Engineer: The target is a bacterial DUF5615 domain-containing protein, and the binder is a nanobody against a site spanning helices, strands and loops.

Target sequence: MKPRFLLDENVSLNVQTQLKRLGNEIVVLAVGDPDAPSKGTQDPEILLWLEANDFILVTENRRTMPDHLTRHYEEGHFVPGILWIRPRTSLGRIVETLFQLWLSSEHEQFLHRNEFIP

Starting nanobody: QVQLQESGGGLVQAGGSLRLSCTTSGRTSSILTVSWFRQAPGEEREFVGAIIVAGDRTYYADSVKGRFTISRDNAKNTFYLQMNSLKTEDTAVYYCAALAAVIVGGEKLFADYWGQGTQVTVSS

Here is the predicted structure of the unmutated complex.
Amino acid sequence: MKPRFLLDENVSLNVQTQLKRLGNEIVVLAVGDPDAPSKGTQDPEILLWLEANDFILVTENRRTMPDHLTRHYEEGHFVPGILWIRPRTSLGRIVETLFQLWLSSEHEQFLHRNEFIP
Amino acid sequence: QVQLQESGGGLVQAGGSLRLSCTTSGRTSSILTVSWFRQAPGEEREFVGAIIVAGDRTYYADSVKGRFTISRDNAKNTFYLQMNSLKTEDTAVYYCAALAAVIVGGEKLFADYWGQGTQVTVSS
Repeated sequence: MKPRFLLDENVSLNVQTQLKRLGNEIVVLAVGDPDAPSKGTQDPEILLWLEANDFILVTENRRTMPDHLTRHYEEGHFVPGILWIRPRTSLGRIVETLFQLWLSSEHEQFLHRNEFIP
Repeated sequence: QVQLQESGGGLVQAGGSLRLSCTTSGRTSSILTVSWFRQAPGEEREFVGAIIVAGDRTYYADSVKGRFTISRDNAKNTFYLQMNSLKTEDTAVYYCAALAAVIVGGEKLFADYWGQGTQVTVSS
């Protein structure tokens, strides 16, 4: 099964658009999409949604998400995986990295892992 | 800050059992999850199962569900993978990995730590 990505609220929607251009079969949702959490959804609710729907989070949120993720695990929950975008990563590098991961990997390879991208 | 060492691998007949150990050291109180992965030659690394340290909730890949069990012994800082009803397709190098909360420069981060791996070979 190929990786399924949820883009956090602060990730540019151009990432979603460019990924879909590279492969229209790529499952990539953004916060605010009809089948995704609404904009403004709190971090704890995002994490529960990821667990329930089996999506890998792509996020720049290094301010609040780490504390919420720690609590999420401490409450006995999990997430399928998280990809942390490094500071000052260009849109093109984000897209390239996610596309290469999608080409070379299966969804299960991200389970219970945290990785920095690019 | 966290070190992991796998042990208990070896040669076993199909249908047999083997228990792997993952001994953790260092800042073990920072560990949030421990996961097992495996990799056969020429194949992608595959998730096997995980334990969420809070509440000991376990999760398994479909390919091993009902045959493999993860447990731990906190007194020994050790996590176990009990593998039963082994099949030749279970042959791989098995790795344990820990997700840990760390603080670097006042910022909360997460780090993945990996063991060196232990070989499991299931003969027909």

How do they meet?

Analyst: With each chain numbered sequentially, CDR1 lies against target Y73, CDR2 against target Y73, G76 and F78, and CDR3 around target P66, L69 and N114. The framework meets target Q109, L111 and H112. All structures and binding effects here are computed, not measured.

Engineer: Call the best design so far the parent, and compare each candidate with it. What do L32I and A54G do?

Analyst: They are strongly disfavored by the calculation. In the parent, CDR1 L32 rests on target Y73 and CDR2 A54 on target E74. The candidate cannot be placed reliably, so its contacts offer no explanation.

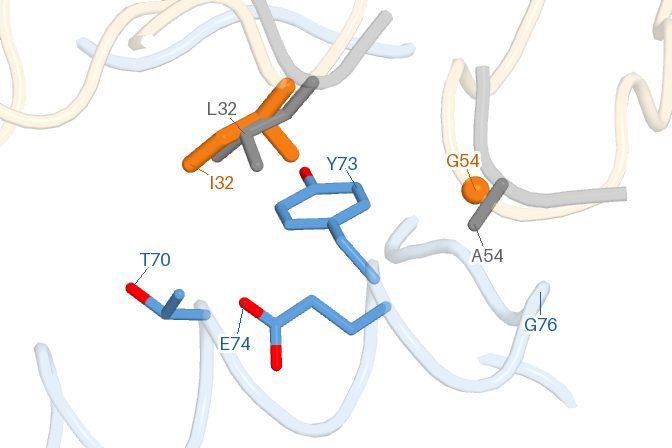
L32I and A54G near target Y73 and E74, with old side chains gray, new ones orange and target residues blue. Dashes in these pictures mark polar contacts in a single prediction; the description keeps to bonds found in a majority of the models.

Engineer: What about K108I and F110K in CDR3?

Analyst: That pair is computed to be very unfavorable. Binder K108 forms a salt bridge with target D67, while F110 lies against target P66, L69, W84 and N114. No dependable pose emerges afterward. Lysine is probably costly in that largely hydrophobic patch, although the substitutions are not separated.

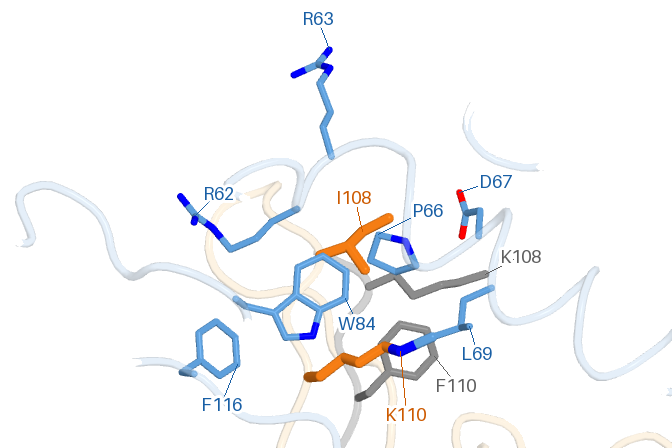
F110K and K108I beside target P66, D67, L69 and W84.

Engineer: And T33W with D112E?

Analyst: The calculation disfavors them heavily. CDR1 T33 touches target Y73, and CDR3 D112 hydrogen-bonds to the backbone of target N114. Both replacements are larger and might crowd the interface, but the new arrangement is too uncertain to tell.

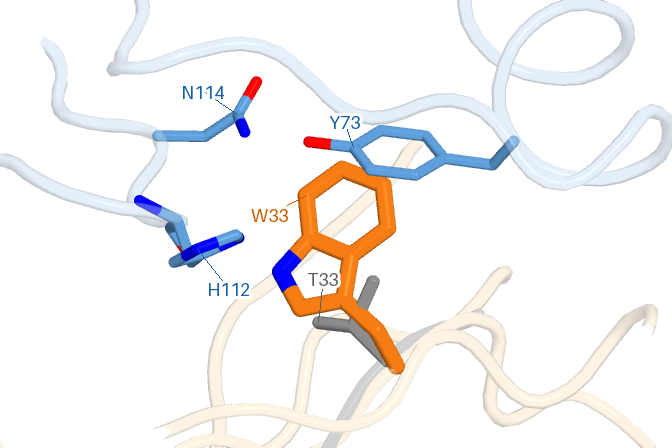
T33W laid onto the parent's pose, near target Y73, H112 and N114.

Engineer: How do E107Y and K108T fare?

Analyst: They are computed to be roughly neutral, and the parent stays. Binder position 107 loses its salt bridge to target R62, and tyrosine finds no lasting partner. T108 still touches target P66 and replaces the salt bridge to D67 with a hydrogen bond. Neither salt bridge appears essential.

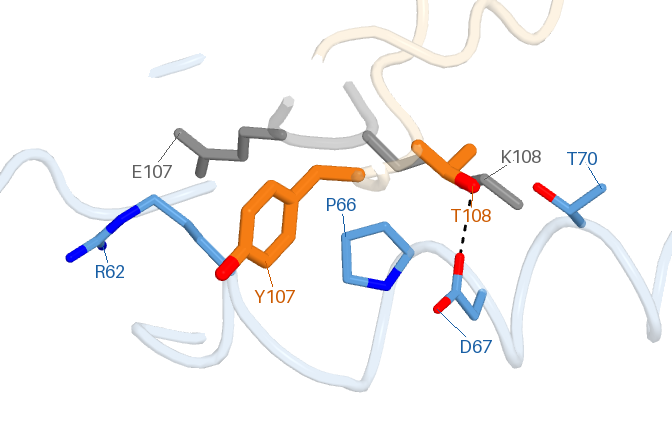
K108T and E107Y with target R62, P66, D67 and T70.

Engineer: What does K108E do alone?

Analyst: It is sharply disfavored by the calculation. Lysine's partners are target P66 and D67, whereas the glutamate candidate has no reliable placement. Since threonine is tolerated in the previous pair, repulsion from D67 is a likelier cause than simply losing the positive charge.

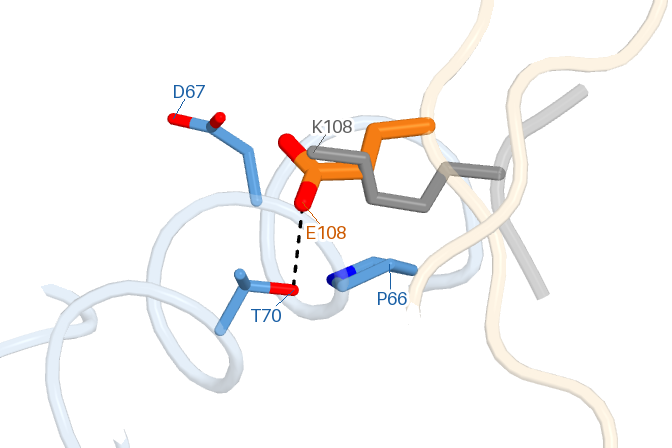
K108E beside target P66, D67 and T70.

Engineer: What about G55N with A111I?

Analyst: This candidate is favored by the calculation and becomes the parent. In CDR2, G55 has no consistent contact, but asparagine reaches target G76 and hydrogen-bonds to its backbone. CDR3 position 111 has no stable partner before or after. The new bond is a plausible explanation, though an indirect effect of I111 remains possible.

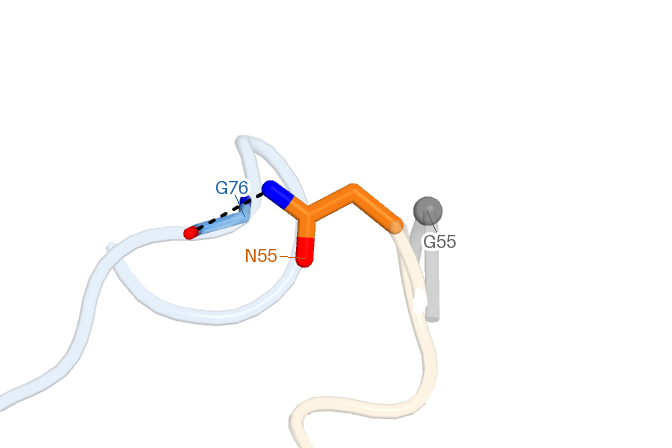
G55N next to target G76.

Engineer: How about L109I and F110T?

Analyst: They are computed to be unfavorable. Binder F110 contacts target P66, L69, T70, W84 and N114, of which threonine keeps only T70. Neighboring position 109 just grazes the target either way. Salt bridges to target E51 and R62 also disappear. A small polar residue probably covers the hydrophobic patch poorly.

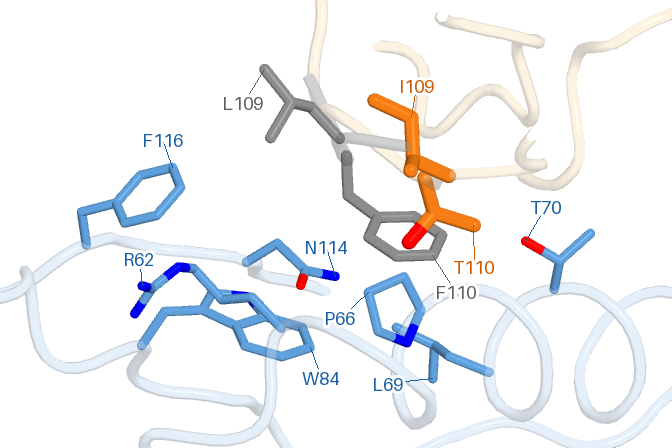
F110T and L109I among target P66, L69, T70 and W84.

Engineer: And N55L with D112K?

Analyst: The calculation strongly disfavors this pair. Binder L55 still touches target G76, but its side chain cannot make asparagine's hydrogen bond. Binder D112 only brushes the target, while K112 bonds to the backbone of target H112. The lost bond or the reversed charge could be responsible.

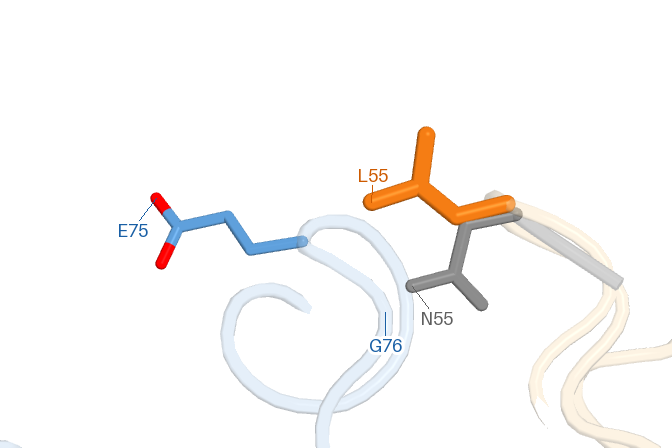
N55L near target E75 and G76.

Engineer: What happens with F110I alone?

Analyst: It is computed to be favorable and joins the parent. Isoleucine keeps target P66 and L69 while giving up T70, W84 and N114. Binder L32 and A101 now reach target T70, and I52 reaches target Y73, although the salt bridge to target R62 is lost. A smaller hydrophobic side chain may let the surrounding loops settle closer.

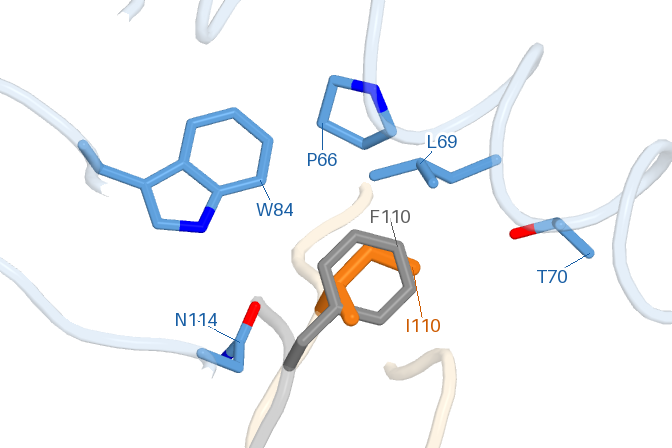
F110I with target P66, L69, T70, W84 and N114.

Engineer: What of T33L and I110D?

Analyst: They come out as highly unfavorable in the calculation. Binder L33 adds target F78 and H112 to its Y73 contact, but D110 leaves target P66 and L69 to hydrogen-bond with T70. A charge again seems ill suited to position 110, though extra bulk at 33 may contribute.

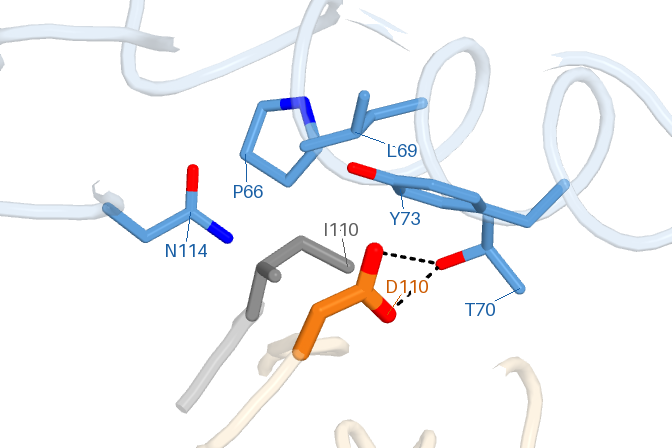
I110D near target P66, L69 and T70.

Engineer: How do Y59A and L99F compare?

Analyst: The calculation finds little difference, so neither is kept. CDR2 position 59 touches target F78 even as alanine. In CDR3, F99 retains target N114 and trades Y73 for H112 and R113. Framework F47 gains a backbone hydrogen bond with target E108 while N55 loses its bond to target G76, so the changes may cancel.

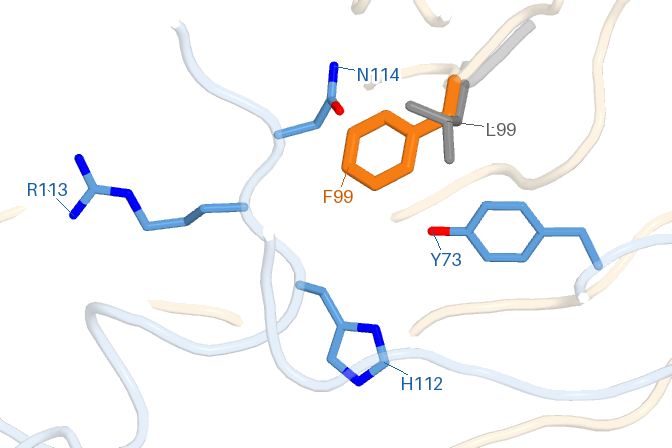
L99F beside target Y73, H112, R113 and N114.

Engineer: And the single substitution I110L?

Analyst: It is neither favored nor disfavored by the calculation, and isoleucine stays. Leucine keeps target L69, loses P66 and makes a backbone hydrogen bond to target N114. The position seems to accept either branched hydrophobic shape.

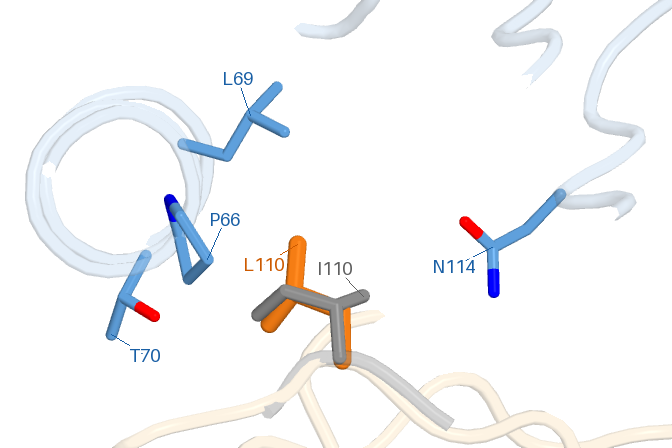
I110L with target P66, L69, T70 and N114.

Engineer: What do I52L and D112S give?

Analyst: The computed result is about level, leaving the parent unchanged. In CDR2, L52 keeps target G76 and shifts from Y73 toward H77 and F78. Binder S112 turns a simple contact with target N114 into a bond to its backbone. Binder N55 loses target G76, perhaps offsetting those gains.

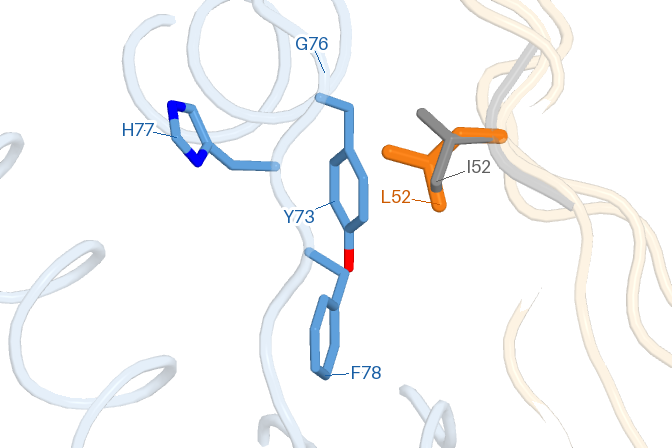
I52L among target Y73, G76, H77 and F78.

Engineer: How about Y59I with D112N?

Analyst: The calculation favors them, and both pass into the parent. Like tyrosine, binder I59 rests on target F78, while N112 only skims target H112 and N114. The gains lie elsewhere: binder F47 and R57 hydrogen-bond to the backbones of target E108 and G76, respectively. Less bulk at 59 or removing the charge at 112 may ease the fit, but neither is isolated.

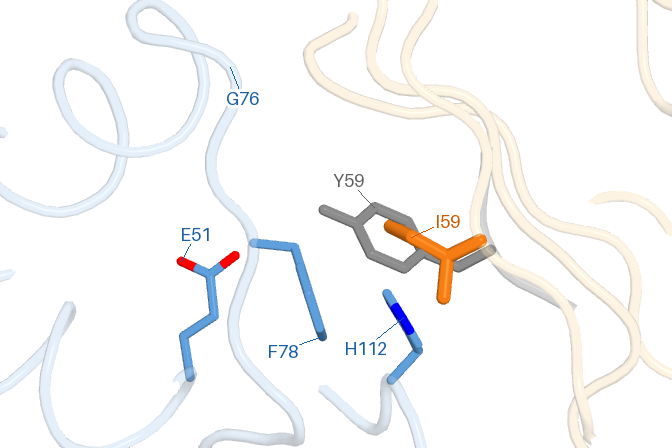
Y59I near target E51, G76, F78 and H112.

Engineer: What about I52E and L109Q?

Analyst: This candidate is computed to be very unfavorable. Binder E52 keeps target G76 and H77, adding F78 and a bond to the H77 backbone, while position 109 remains peripheral. However, the backbone bond to target E108 and the salt bridge to target R62 are lost. Partly burying a carboxylate may cost more than its new contacts repay.

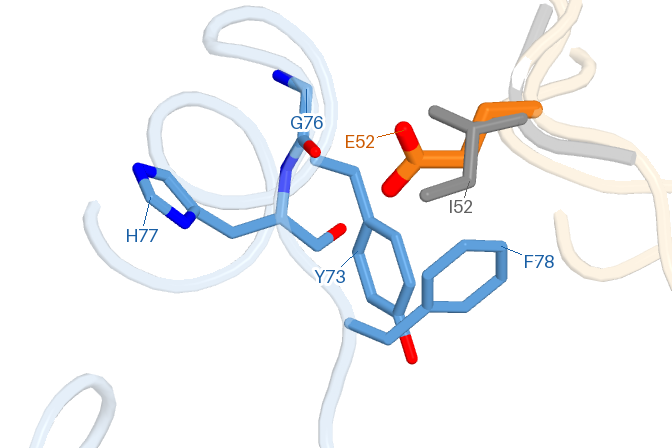
I52E beside target Y73, G76, H77 and F78.

Engineer: And L99F with N112D?

Analyst: They are disfavored by the calculation. Binder F99 touches target Y73 and N114 just as leucine does, D112 sits more firmly against target N114, and the salt bridge to target R62 drops out. Because L99F is tolerated in an earlier pair, the restored negative charge is a suspect, but the contacts do not settle it.

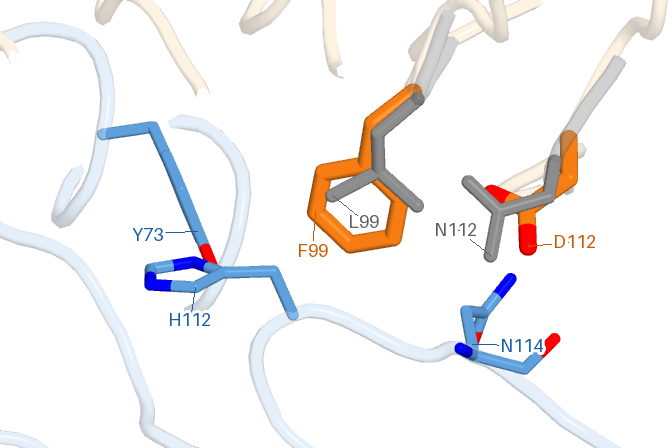
L99F and N112D with target Y73, H112 and N114.

Engineer: How do I110T and N112I fare?

Analyst: The calculation disfavors them by a wide margin. In this parent, I110 contacts target P66, L69 and W84 and makes a backbone hydrogen bond to target N114. Threonine retains only L69. Binder I112 gains a firmer contact with target N114, while K108 slips off target P66. Lost hydrophobic coverage is a likely factor, as with F110T, though I112 may share the cost.

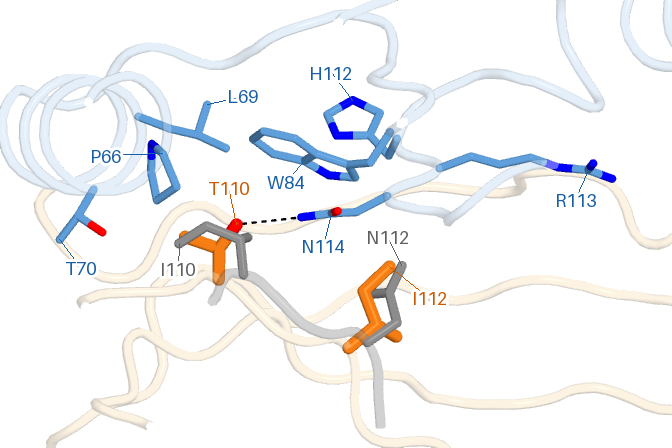
I110T and N112I among target P66, L69, W84 and N114.

Engineer: Which design ranks highest overall?

Analyst: The one carrying G55N, Y59I, F110I, A111I and D112N. It is strongly favored over the start by the calculation, and its interface is predicted with confidence.

Its sequence is: QVQLQESGGGLVQAGGSLRLSCTTSGRTSSILTVSWFRQAPGEEREFVGAIIVANDRTIYADSVKGRFTISRDNAKNTFYLQMNSLKTEDTAVYYCAALAAVIVGGEKLIINYWGQGTQVTVSS

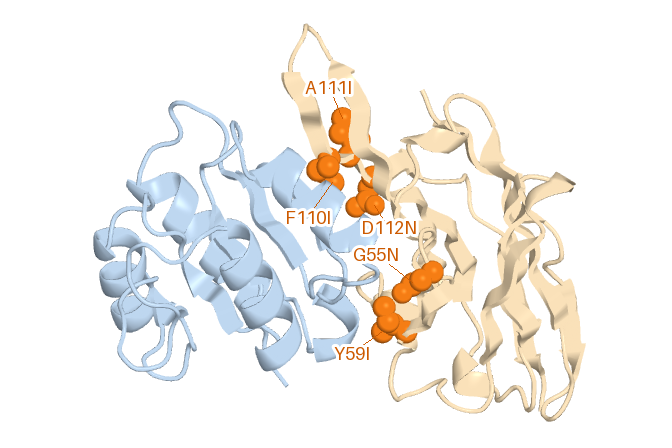
The whole final complex, with the target pale blue, the binder pale orange and side chains that differ from the start as orange spheres.

Engineer: What does this target want from a binder?

Analyst: Most clearly, the predictions favor isoleucine or leucine at binder position 110, against the hydrophobic patch around target P66, L69 and W84. Phenylalanine does less well, and every pair placing a polar or charged residue there is disfavored. Facing target D67, position 108 accepts lysine or apparently threonine, while glutamate is one to avoid.

Along the target's G76 to F78 loop, the favored CDR2 has hydrophobic residues at 52 and 59, asparagine at 55, and R57 pairing with target E51. Binder L32, T33 and L99 cover target Y73, and framework F47 lies on target L111 and H112.

On the weaker evidence of paired substitutions, the predictions favor a neutral polar residue at binder position 112, no added bulk at 33 and no acid at 52. Extra contacts alone do not ensure better predicted binding, especially when a charge replaces a hydrophobic side chain.